Designing an antibody Fv against the CapF C-terminal domain

The target is a bacterial protein containing the C-terminal domain of the capsular polysaccharide assembling protein CapF.

Target sequence: MRGNKPMKSVVEWISPKQDERGSVWEPLSAERLQDQRNVHIVMTEPGKIRGNHFHREGVETIAVYGPALVRIREGESIADIVIPDGRVLRLIIPPGVSHAIKNTGVRPNLLVAFNTTRHDPQVPDTVRDILLRD

Starting Fv: VH: QVQLVQSGAEVKKPGASVKVSCKASGYNFTSYVINWMRQAPGQGLEWMGWIDPDDGKTTYADKFQGRVTFTLDTSISTAYMELSRLRSDDTAVYYCARLPGKKAIIITNKKIWGQGTLVTVSS VL: DVVMTQSPLSLPVTLGQPASISCRSSQSLLSERQPPYLHWYLQKPGQSPQLLIYLVDIPASGVPDRFSGSGSGTDFTLKISRVEAEDVGVYYCMQTQQDPYTFGQGTKLEIK

Predicted structure:
């Protein structure tokens, strides 16, 4: 998890464009999209948790529409990022940073995850690290 | 690690003003609001309001409106609370804190409150 | 203003036994889109308050697993499965759903 990859998570906030039909937001800029090898769209039920792992090699970028909680571990440090309703967190997660995402809302939510590595179920890039429990 | 370190205890006479400082470290000072609370001796906690270091906007609880002012010095990551026209029932420990609320917050440890500043108002 | 009412206000407990503290809000903290902004603090003797549970049921980092929170609407509960000597202090619930933010009166937990 060394070299010229980011060593610290990067927090960015997106304000969705809203009208009477709903909201629109972009999880990544076009220039960042070309480095991604994998994308997942994850639907999570109220109160449920995703993640509880870190990646060995990949940089993961998640875009999370609030309300939600993201807990990360950077070395020995724990941080909780509380995402209010109507905000979108874009979090760039370096290799070795454990992360967990809880839907703190009352409806199913959506998370979009991008990774710089290909998904290979025979050679997983993830290591379990429990940060949040049900 | 996030820390909020407050100025020392003060003794004031009725009618005076007091200014309590709250120096932040371990995070981007302008990114998160600072709340002020107080606790009279042997009593519960009371919220006084908040200041947003991003734009300087303030909210004051009605009880303190007109007597309290929150200010900032962003160059030294410090928030200030000034309470004027002090009365004996303003004797309390005053706290600054980052609180979970509807605004985004990053919580890095249990020490998201300052250590408290005792202000004693007596004749 | 949302009034937060705690019960009991004094809670003597035998070491090793469970404890339960109730917090009721004068207005529902239900939201169509968000969890209740209801939090629990412990103020140990001579210390500033420290966060235990936030958003009803999320333990802060470093909080022992014997602490849990639950509830919705107007009724919220903090439970301690086995009280230890270090748990002595005053417990406060707080809502940050609406301005002004308001605290319960506090519950003083003591070992019998």
């Amino acid at each position: 998890m060394r070299g010229n990859k980011p060593m610290k998570s990067v927090v960015e906030w997106i304000s969705p464009k809203q009208d009477e039909r709903g909201s629109v937001w972009e999880p990544l800029s076009a220039e960042r999209l070309q480095d991604q090898r994998n994308v997942h769209i994850v639907m999570t039920e109220p109160g449920k948790i995703r993640g509880n792992h870190f990646h060995r090699e990949g940089v993961e970028t998640i875009a999370v529409y609030g309300p939600a909680l993201v807990r990360i571990r950077e070395g020995e440090s724990i941080a909780d990022i509380v995402i209010p309703d109507g905000r979108v967190l874009r979090l760039i997660i370096p290799p070795g940073v454990s992360h967990a995402i809880k839907n703190t809302g009352v409806r199913p939510n959506l998370l979009v995850a991008f990774n710089t590595t290909r998904h290979d179920p025979q050679v997983p890039d993830t290591v379990r690290d429990i940060l949040l429990r049900d | 690690q996030v820390q909020l370190v407050q100025s020392g205890a003060e003794v004031k006479k009725p009618g005076a003003s007091v200014k309590v400082s709250c120096k932040a470290s371990g995070y981007n000072f302008t990114s998160y609001v600072i709340n002020w609370m107080r606790q009279a001796p042997g009593q519960g906690l009371e919220w006084m309001g908040w200041i947003d270091p991003d734009d300087g906007k303030t909210t004051y609880a009605d009880k303190f409106q007109g007597r309290v002012t929150f200010t900032l010095d962003t160059s030294i990551s410090t928030a200030y609370m000034e309470l004027s026209r002090l009365r004996s029932d303003d004797t309390a420990v005053y706290y600054c804190a980052r609180l979970p609320g509807k605004k985004a917050i990053i919580i890095t440890n249990k020490k998201i409150w300052g250590q408290g500043t005792l202000v004693t108002v007596s004749s | 203003d949302v009034v937060m009412t705690q019960s009991p206000l004094s809670l003597p407990v035998t070491l090793g036994q469970p404890a339960s503290i109730s917090c009721r809000s004068s207005q529902s903290l239900l939201s169509e889109r968000q969890p209740p902004y209801l939090h629990w603090y412990l103020q140990k003797p001579g210390q500033s308050p420290q966060l235990l549970i936030y958003l009803v049921d999320i333990p802060a980092s470093g909080v022992p697993d014997r602490f849990s929170g639950s509830g919705s609407g107007t009724d919220f509960t903090l439970k301690i499965s086995r009280v230890e000597a270090e748990d002595v202090g005053v417990y406060y619930c707080m809502q940050t759903q609406q301005d002004p933010y308001t605290f319960g009166q506090g519950t003083k937990l003591e070992i019998k």

The site runs along the target strand from Ile78 to Val82 and takes in neighbouring strands and loops. CDR-H3 pairs its backbone with that strand, CDR-L2 lies over target Leu69, Arg71 and Lys102, and CDR-L1 reaches target Pro67, Asp85 and Thr104. Numbering is sequential along each chain and follows no antibody scheme. Nothing here is measured: the structures are predictions, and every binding outcome is inferred from them. Each trial edits the best design so far, called the baseline.

1. Light-chain E32Q + I58N sends computed binding sharply down. In the baseline, light-chain Glu32 only grazes target Val106 and Arg107, while Ile58 rests on target Leu69. The variant has no reliably predicted binding mode. Putting a polar amide against a leucine is a plausible cost, but the two edits cannot be separated.

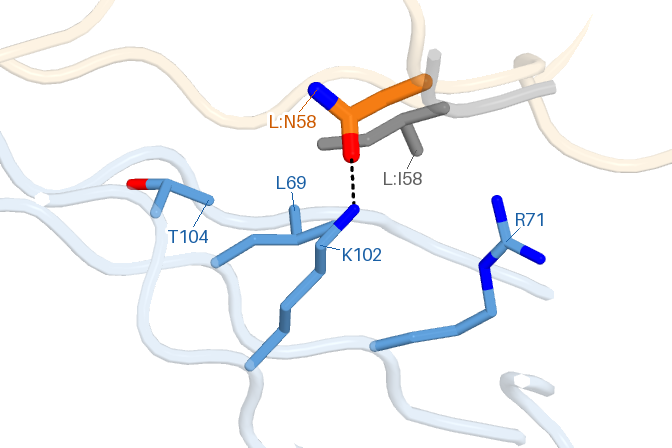
Light-chain I58N near target Leu69, Arg71 and Lys102, with the old side chain gray, the new one orange and target residues blue. Dashes in these pictures mark polar contacts in a single prediction; the text counts only contacts that most of the models share.

2. With light-chain Y54A, computed binding falls steeply. This framework tyrosine lies against target Leu69 and Asp80 and hydrogen-bonds to the aspartate. Alanine offers neither the ring nor the hydroxyl, and the Fv can no longer be placed with confidence. The tyrosine looks like an anchor, although it sits outside the CDRs.

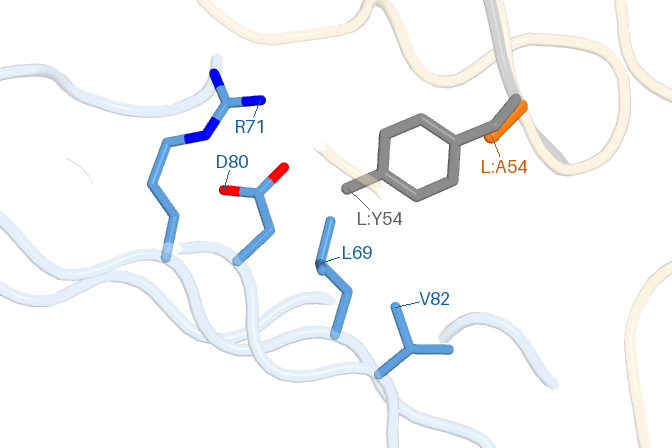
Light-chain Y54A, overlaid on the baseline pose, with target Leu69, Asp80 and Val82.

3. Light-chain R33Y takes computed binding far below the baseline. The CDR-L1 arginine lies against target Asp85 and forms a salt bridge with it. Tyrosine can donate a hydrogen bond but has no positive charge, which probably matters here, though the predicted complex is too uncertain to show what the ring does.

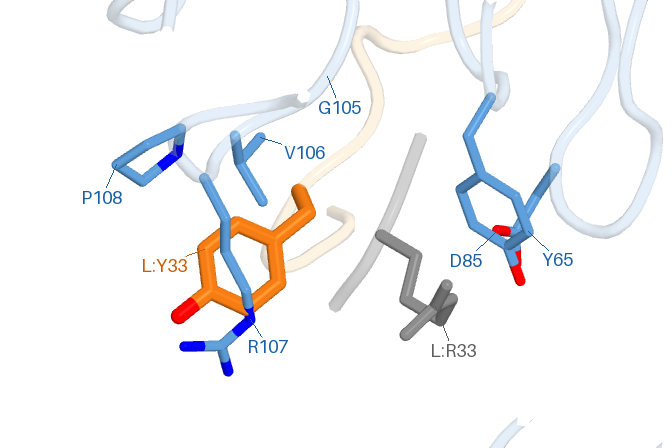
Light-chain R33Y, superimposed on the baseline pose, beside target Asp85, Val106 and Arg107.

4. Light-chain R33L also brings computed binding down a long way, leaving no dependable pose. Leucine can mimic the arginine's aliphatic stem but cannot pair with target Asp85. Since aromatic and aliphatic replacements both fare badly, the charged tip is likely what counts.

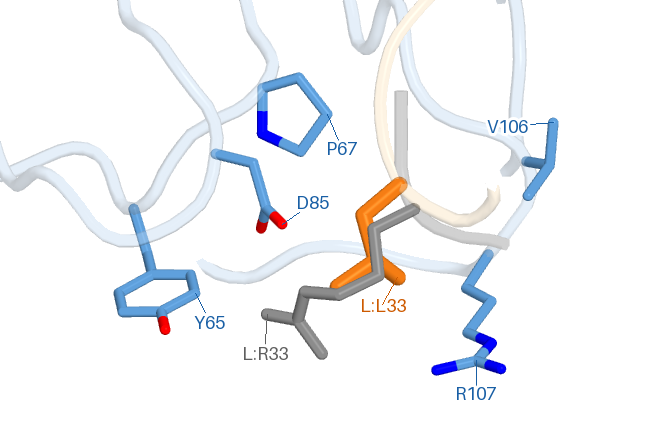
Light-chain R33L among target Tyr65, Pro67, Asp85 and Val106.

5. For heavy-chain I107L + light-chain I58P, computed binding drops heavily. Heavy-chain Ile107 hydrogen-bonds to target Asp80, backbone to backbone, and light-chain Ile58 covers target Leu69. The new contacts cannot be read with confidence. Leucine favors an extended strand less than β-branched isoleucine does, and proline could distort CDR-L2, so either edit might be responsible.

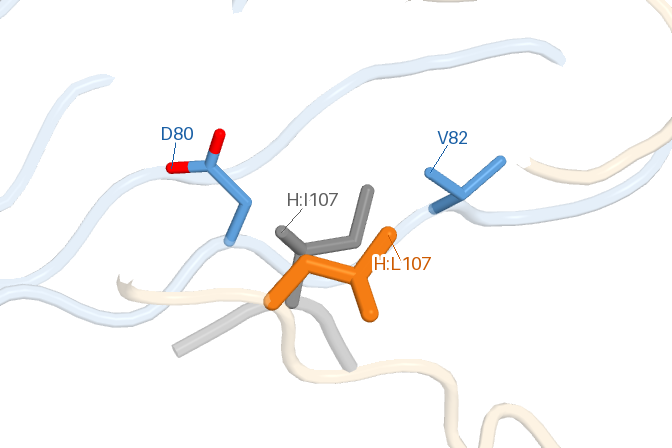
Heavy-chain I107L alongside target Asp80 and Val82.

6. Heavy-chain I106L + light-chain P35E + light-chain Y54H produces a large fall in computed binding. Separate patches change at once: heavy-chain Ile106 on target Val11 and Ile81, light-chain Pro35 on target Pro67 and Thr104, and light-chain Tyr54 on target Leu69 and Asp80. Trial 2 makes the lost tyrosine a suspect, but without a trustworthy pose the cause stays open.

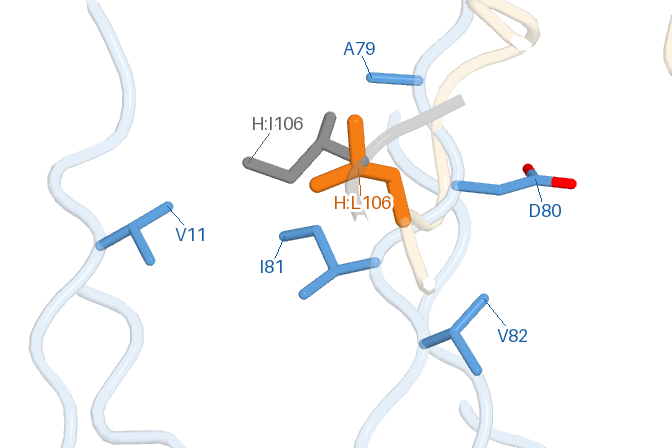
Heavy-chain I106L, laid onto the baseline pose, with target Val11, Ala79 and Ile81.

7. Computed binding for heavy-chain A104Y + heavy-chain I106L + light-chain Y54R goes down, and the docking is again uncertain. Heavy-chain Ala104 sits against target Trp13 and Pro84, where tyrosine may be too bulky. Arginine at light-chain 54 could in principle pair with target Asp80, but it gives up the ring against target Leu69. The starting design remains the baseline.

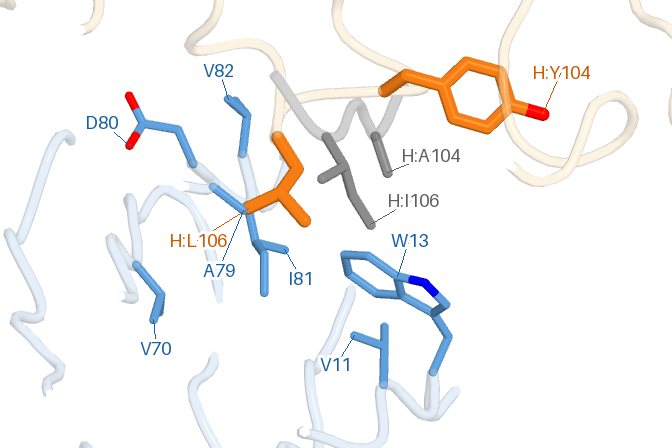
Heavy-chain A104Y + I106L, overlaid on the baseline pose, near target Val11, Trp13 and Ile81.

8. Light-chain P35S + P59R raises computed binding, and both edits enter the baseline. Where proline simply rested on target Pro67 and Thr104, light-chain Ser35 hydrogen-bonds to the Thr104 backbone through its own backbone and its hydroxyl. Nearby, light-chain Arg33 gains a main-chain bond with target Val106, while light-chain Gln34 loses its packing against target Asp85. Light-chain Arg59 keeps the backbone bond that proline made to target Arg71. The contacts point toward serine, which has the amide hydrogen that proline lacks, but neither edit is tested alone.

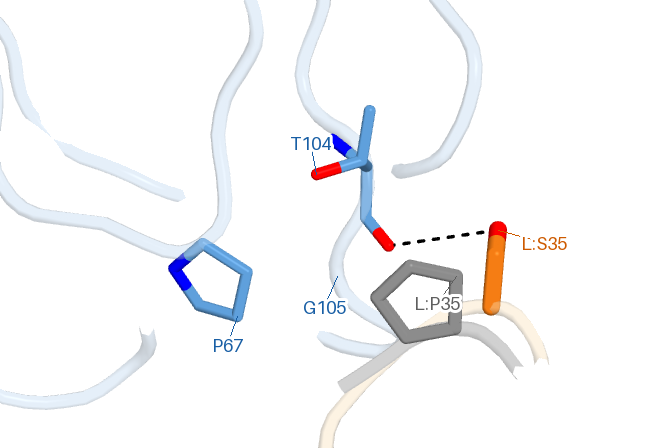
Light-chain P35S beside target Pro67, Thr104 and Gly105.

9. With heavy-chain A104P + light-chain E32K, computed binding goes up again, and the pair is kept. Heavy-chain Pro104 retains alanine's contacts with target Trp13 and Pro84 and also reaches target Arg87; its ring may stiffen CDR-H3 as well. Light-chain Lys32 stays peripheral, brushing target Val106 but no longer Arg107. Added packing is a reasonable explanation, though the charge reversal may contribute.

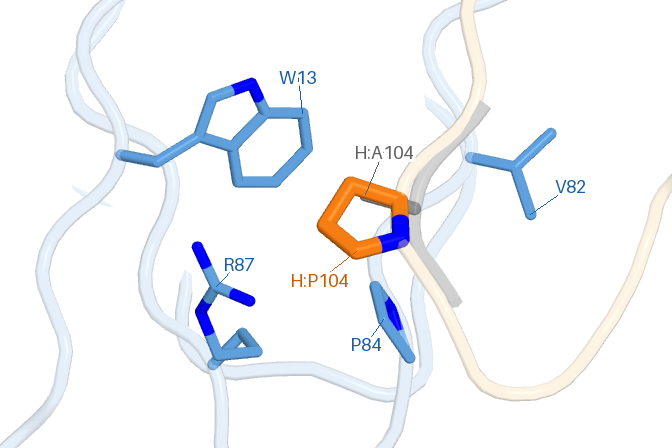
Heavy-chain A104P with target Trp13, Pro84 and Arg87.

10. Heavy-chain Y32W + heavy-chain P104G + light-chain S31E drives computed binding far down. In CDR-H1, tryptophan still touches target Trp13 but loses the tyrosine's hydrogen bond to it. Glycine gives up the proline's packing and only skims target Val82 and Pro84, while light-chain Glu31 loses serine's faint contact with target Val106. A new bond from the heavy-chain Lys103 backbone to target Arg87 evidently does not compensate.

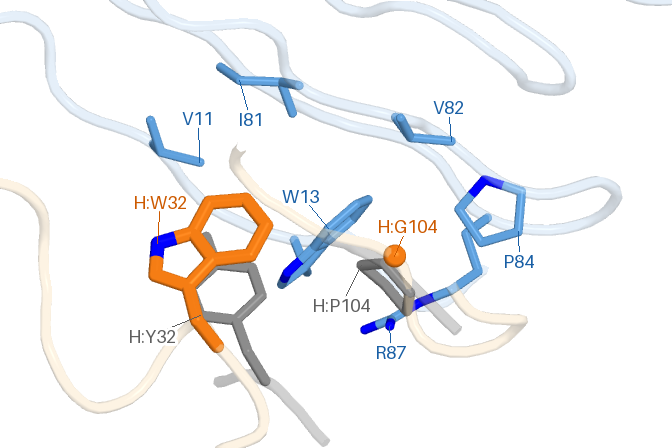
Heavy-chain Y32W + P104G around target Trp13, Val82, Pro84 and Arg87.

11. After heavy-chain I106W + light-chain S35T, computed binding is much lower. The tryptophan still meets target Val11 and Ile81 and adds Ala79, and the threonine still hydrogen-bonds to target Thr104. The losses lie elsewhere: heavy-chain Tyr32 no longer bonds to target Trp13, and heavy-chain Thr108 comes off target Ala79. The large indole may be displacing its neighbours, although threonine's extra methyl cannot be excluded.

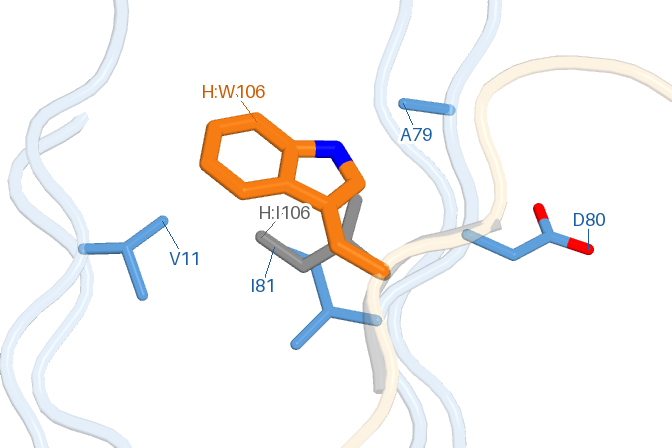
Heavy-chain I106W near target Val11, Ala79 and Ile81.

12. Heavy-chain P104A + light-chain Q34S + light-chain R59L lowers computed binding. The light-chain edits preserve their contacts, Ser34 with target Pro67 and the Leu59 backbone with target Arg71. On the heavy-chain side, Ala104 loses the packing on target Arg87, Tyr32 its bond to target Trp13, and Ile106 its contact with target Val11. This fits the idea that proline seats CDR-H3, without proving it.

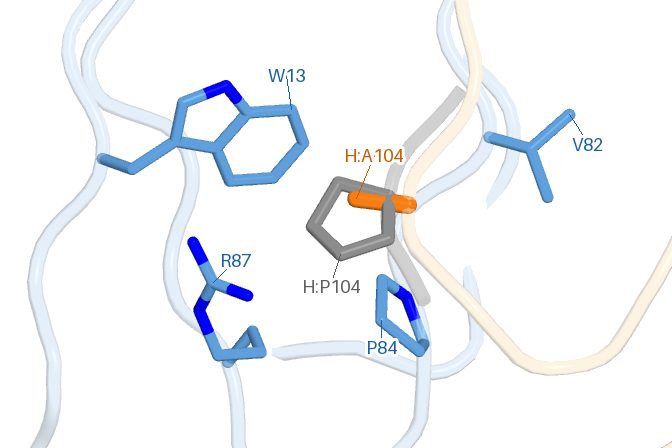
Heavy-chain P104A beside target Trp13, Pro84 and Arg87.

13. Light-chain A60L lifts computed binding and is carried forward. The CDR-L2 alanine only just reaches target Arg71, and leucine makes similarly faint contact with target Arg71 and Asp80. The gain belongs to this single edit, but the contacts do little to explain it.

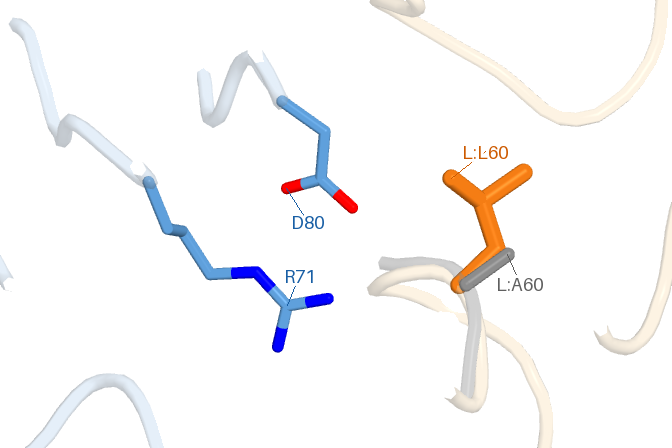
Light-chain A60L near target Arg71 and Asp80.

14. Heavy-chain P100I + heavy-chain I105L + light-chain Q34S moves computed binding up and becomes the baseline. Heavy-chain Ile100 brushes target Val82, whereas proline had no lasting contact. Heavy-chain Leu105 keeps the backbone pairing with that valine but loses the packing, and light-chain Ser34 stays on target Pro67. No contact clearly accounts for the gain; removing the proline may let CDR-H3 settle differently.

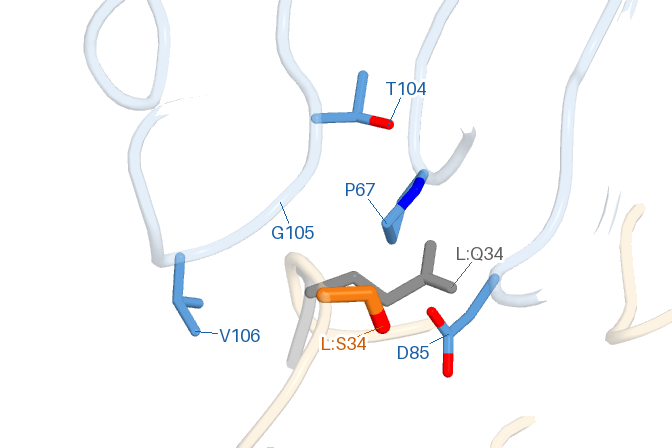
Light-chain Q34S with target Pro67, Asp85 and Thr104.

15. With heavy-chain I107R + light-chain S35Y, computed binding goes sharply down. Heavy-chain Arg107 loses the backbone pairing with target Asp80 and only glances off target Glu74, Ala79 and Asp80. Light-chain Tyr35 keeps its main-chain bond to target Thr104 and leans on it, but the bond from serine's hydroxyl is gone. Light-chain Tyr54 and Leu55 also lose their packing on target Val82 and Thr104, respectively. Nearby acids apparently cannot make up for the disturbed fit.

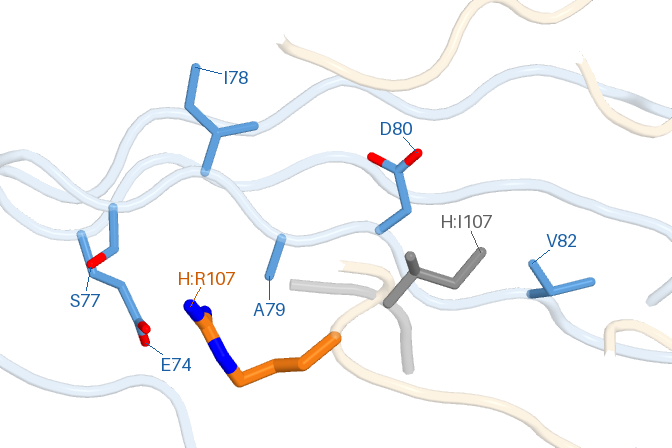
Heavy-chain I107R alongside target Glu74, Ala79 and Asp80.

The best design comes from trial 14, with computed binding far above the start and a confidently predicted interface. It carries heavy-chain P100I + A104P + I105L and light-chain E32K + Q34S + P35S + P59R + A60L.

Final Fv: VH: QVQLVQSGAEVKKPGASVKVSCKASGYNFTSYVINWMRQAPGQGLEWMGWIDPDDGKTTYADKFQGRVTFTLDTSISTAYMELSRLRSDDTAVYYCARLIGKKPLIITNKKIWGQGTLVTVSS VL: DVVMTQSPLSLPVTLGQPASISCRSSQSLLSKRSSPYLHWYLQKPGQSPQLLIYLVDIRLSGVPDRFSGSGSGTDFTLKISRVEAEDVGVYYCMQTQQDPYTFGQGTKLEIK

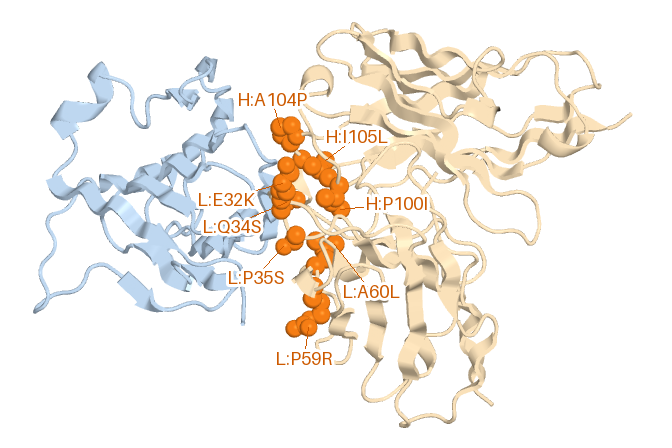
The whole final complex, with the target pale blue, the binder pale orange and side chains that differ from the start as orange spheres.

The predictions favor a CDR-H3 that runs along the target strand, with heavy-chain 105 and 107 pairing their backbones with target Val82 and Asp80. Medium-sized aliphatic residues suit this stretch: leucine or isoleucine at 105, and isoleucine at 106 and 107. Beside them, the favored arrangement has heavy-chain Pro104 against target Trp13, Pro84 and Arg87, and retains heavy-chain Tyr32.

On the light-chain side, the clearest predicted needs are Tyr54, with its ring and hydroxyl at target Leu69 and Asp80, and positively charged Arg33 at target Asp85. The models also favor a small hydrogen-bonding Ser35 at target Thr104 and leucine at light-chain 60, while retaining light-chain Ile58 on target Leu69 and the untested salt bridge from light-chain Asp57 to target Lys102.

The predictions argue most directly against swapping light-chain Arg33 for an uncharged residue or truncating light-chain Tyr54. Less certainly, because the edits came in combination, they disfavor glycine at heavy-chain 104, asparagine or proline at light-chain 58, and bulky replacements at heavy-chain 104, 106 and 107 or light-chain 35.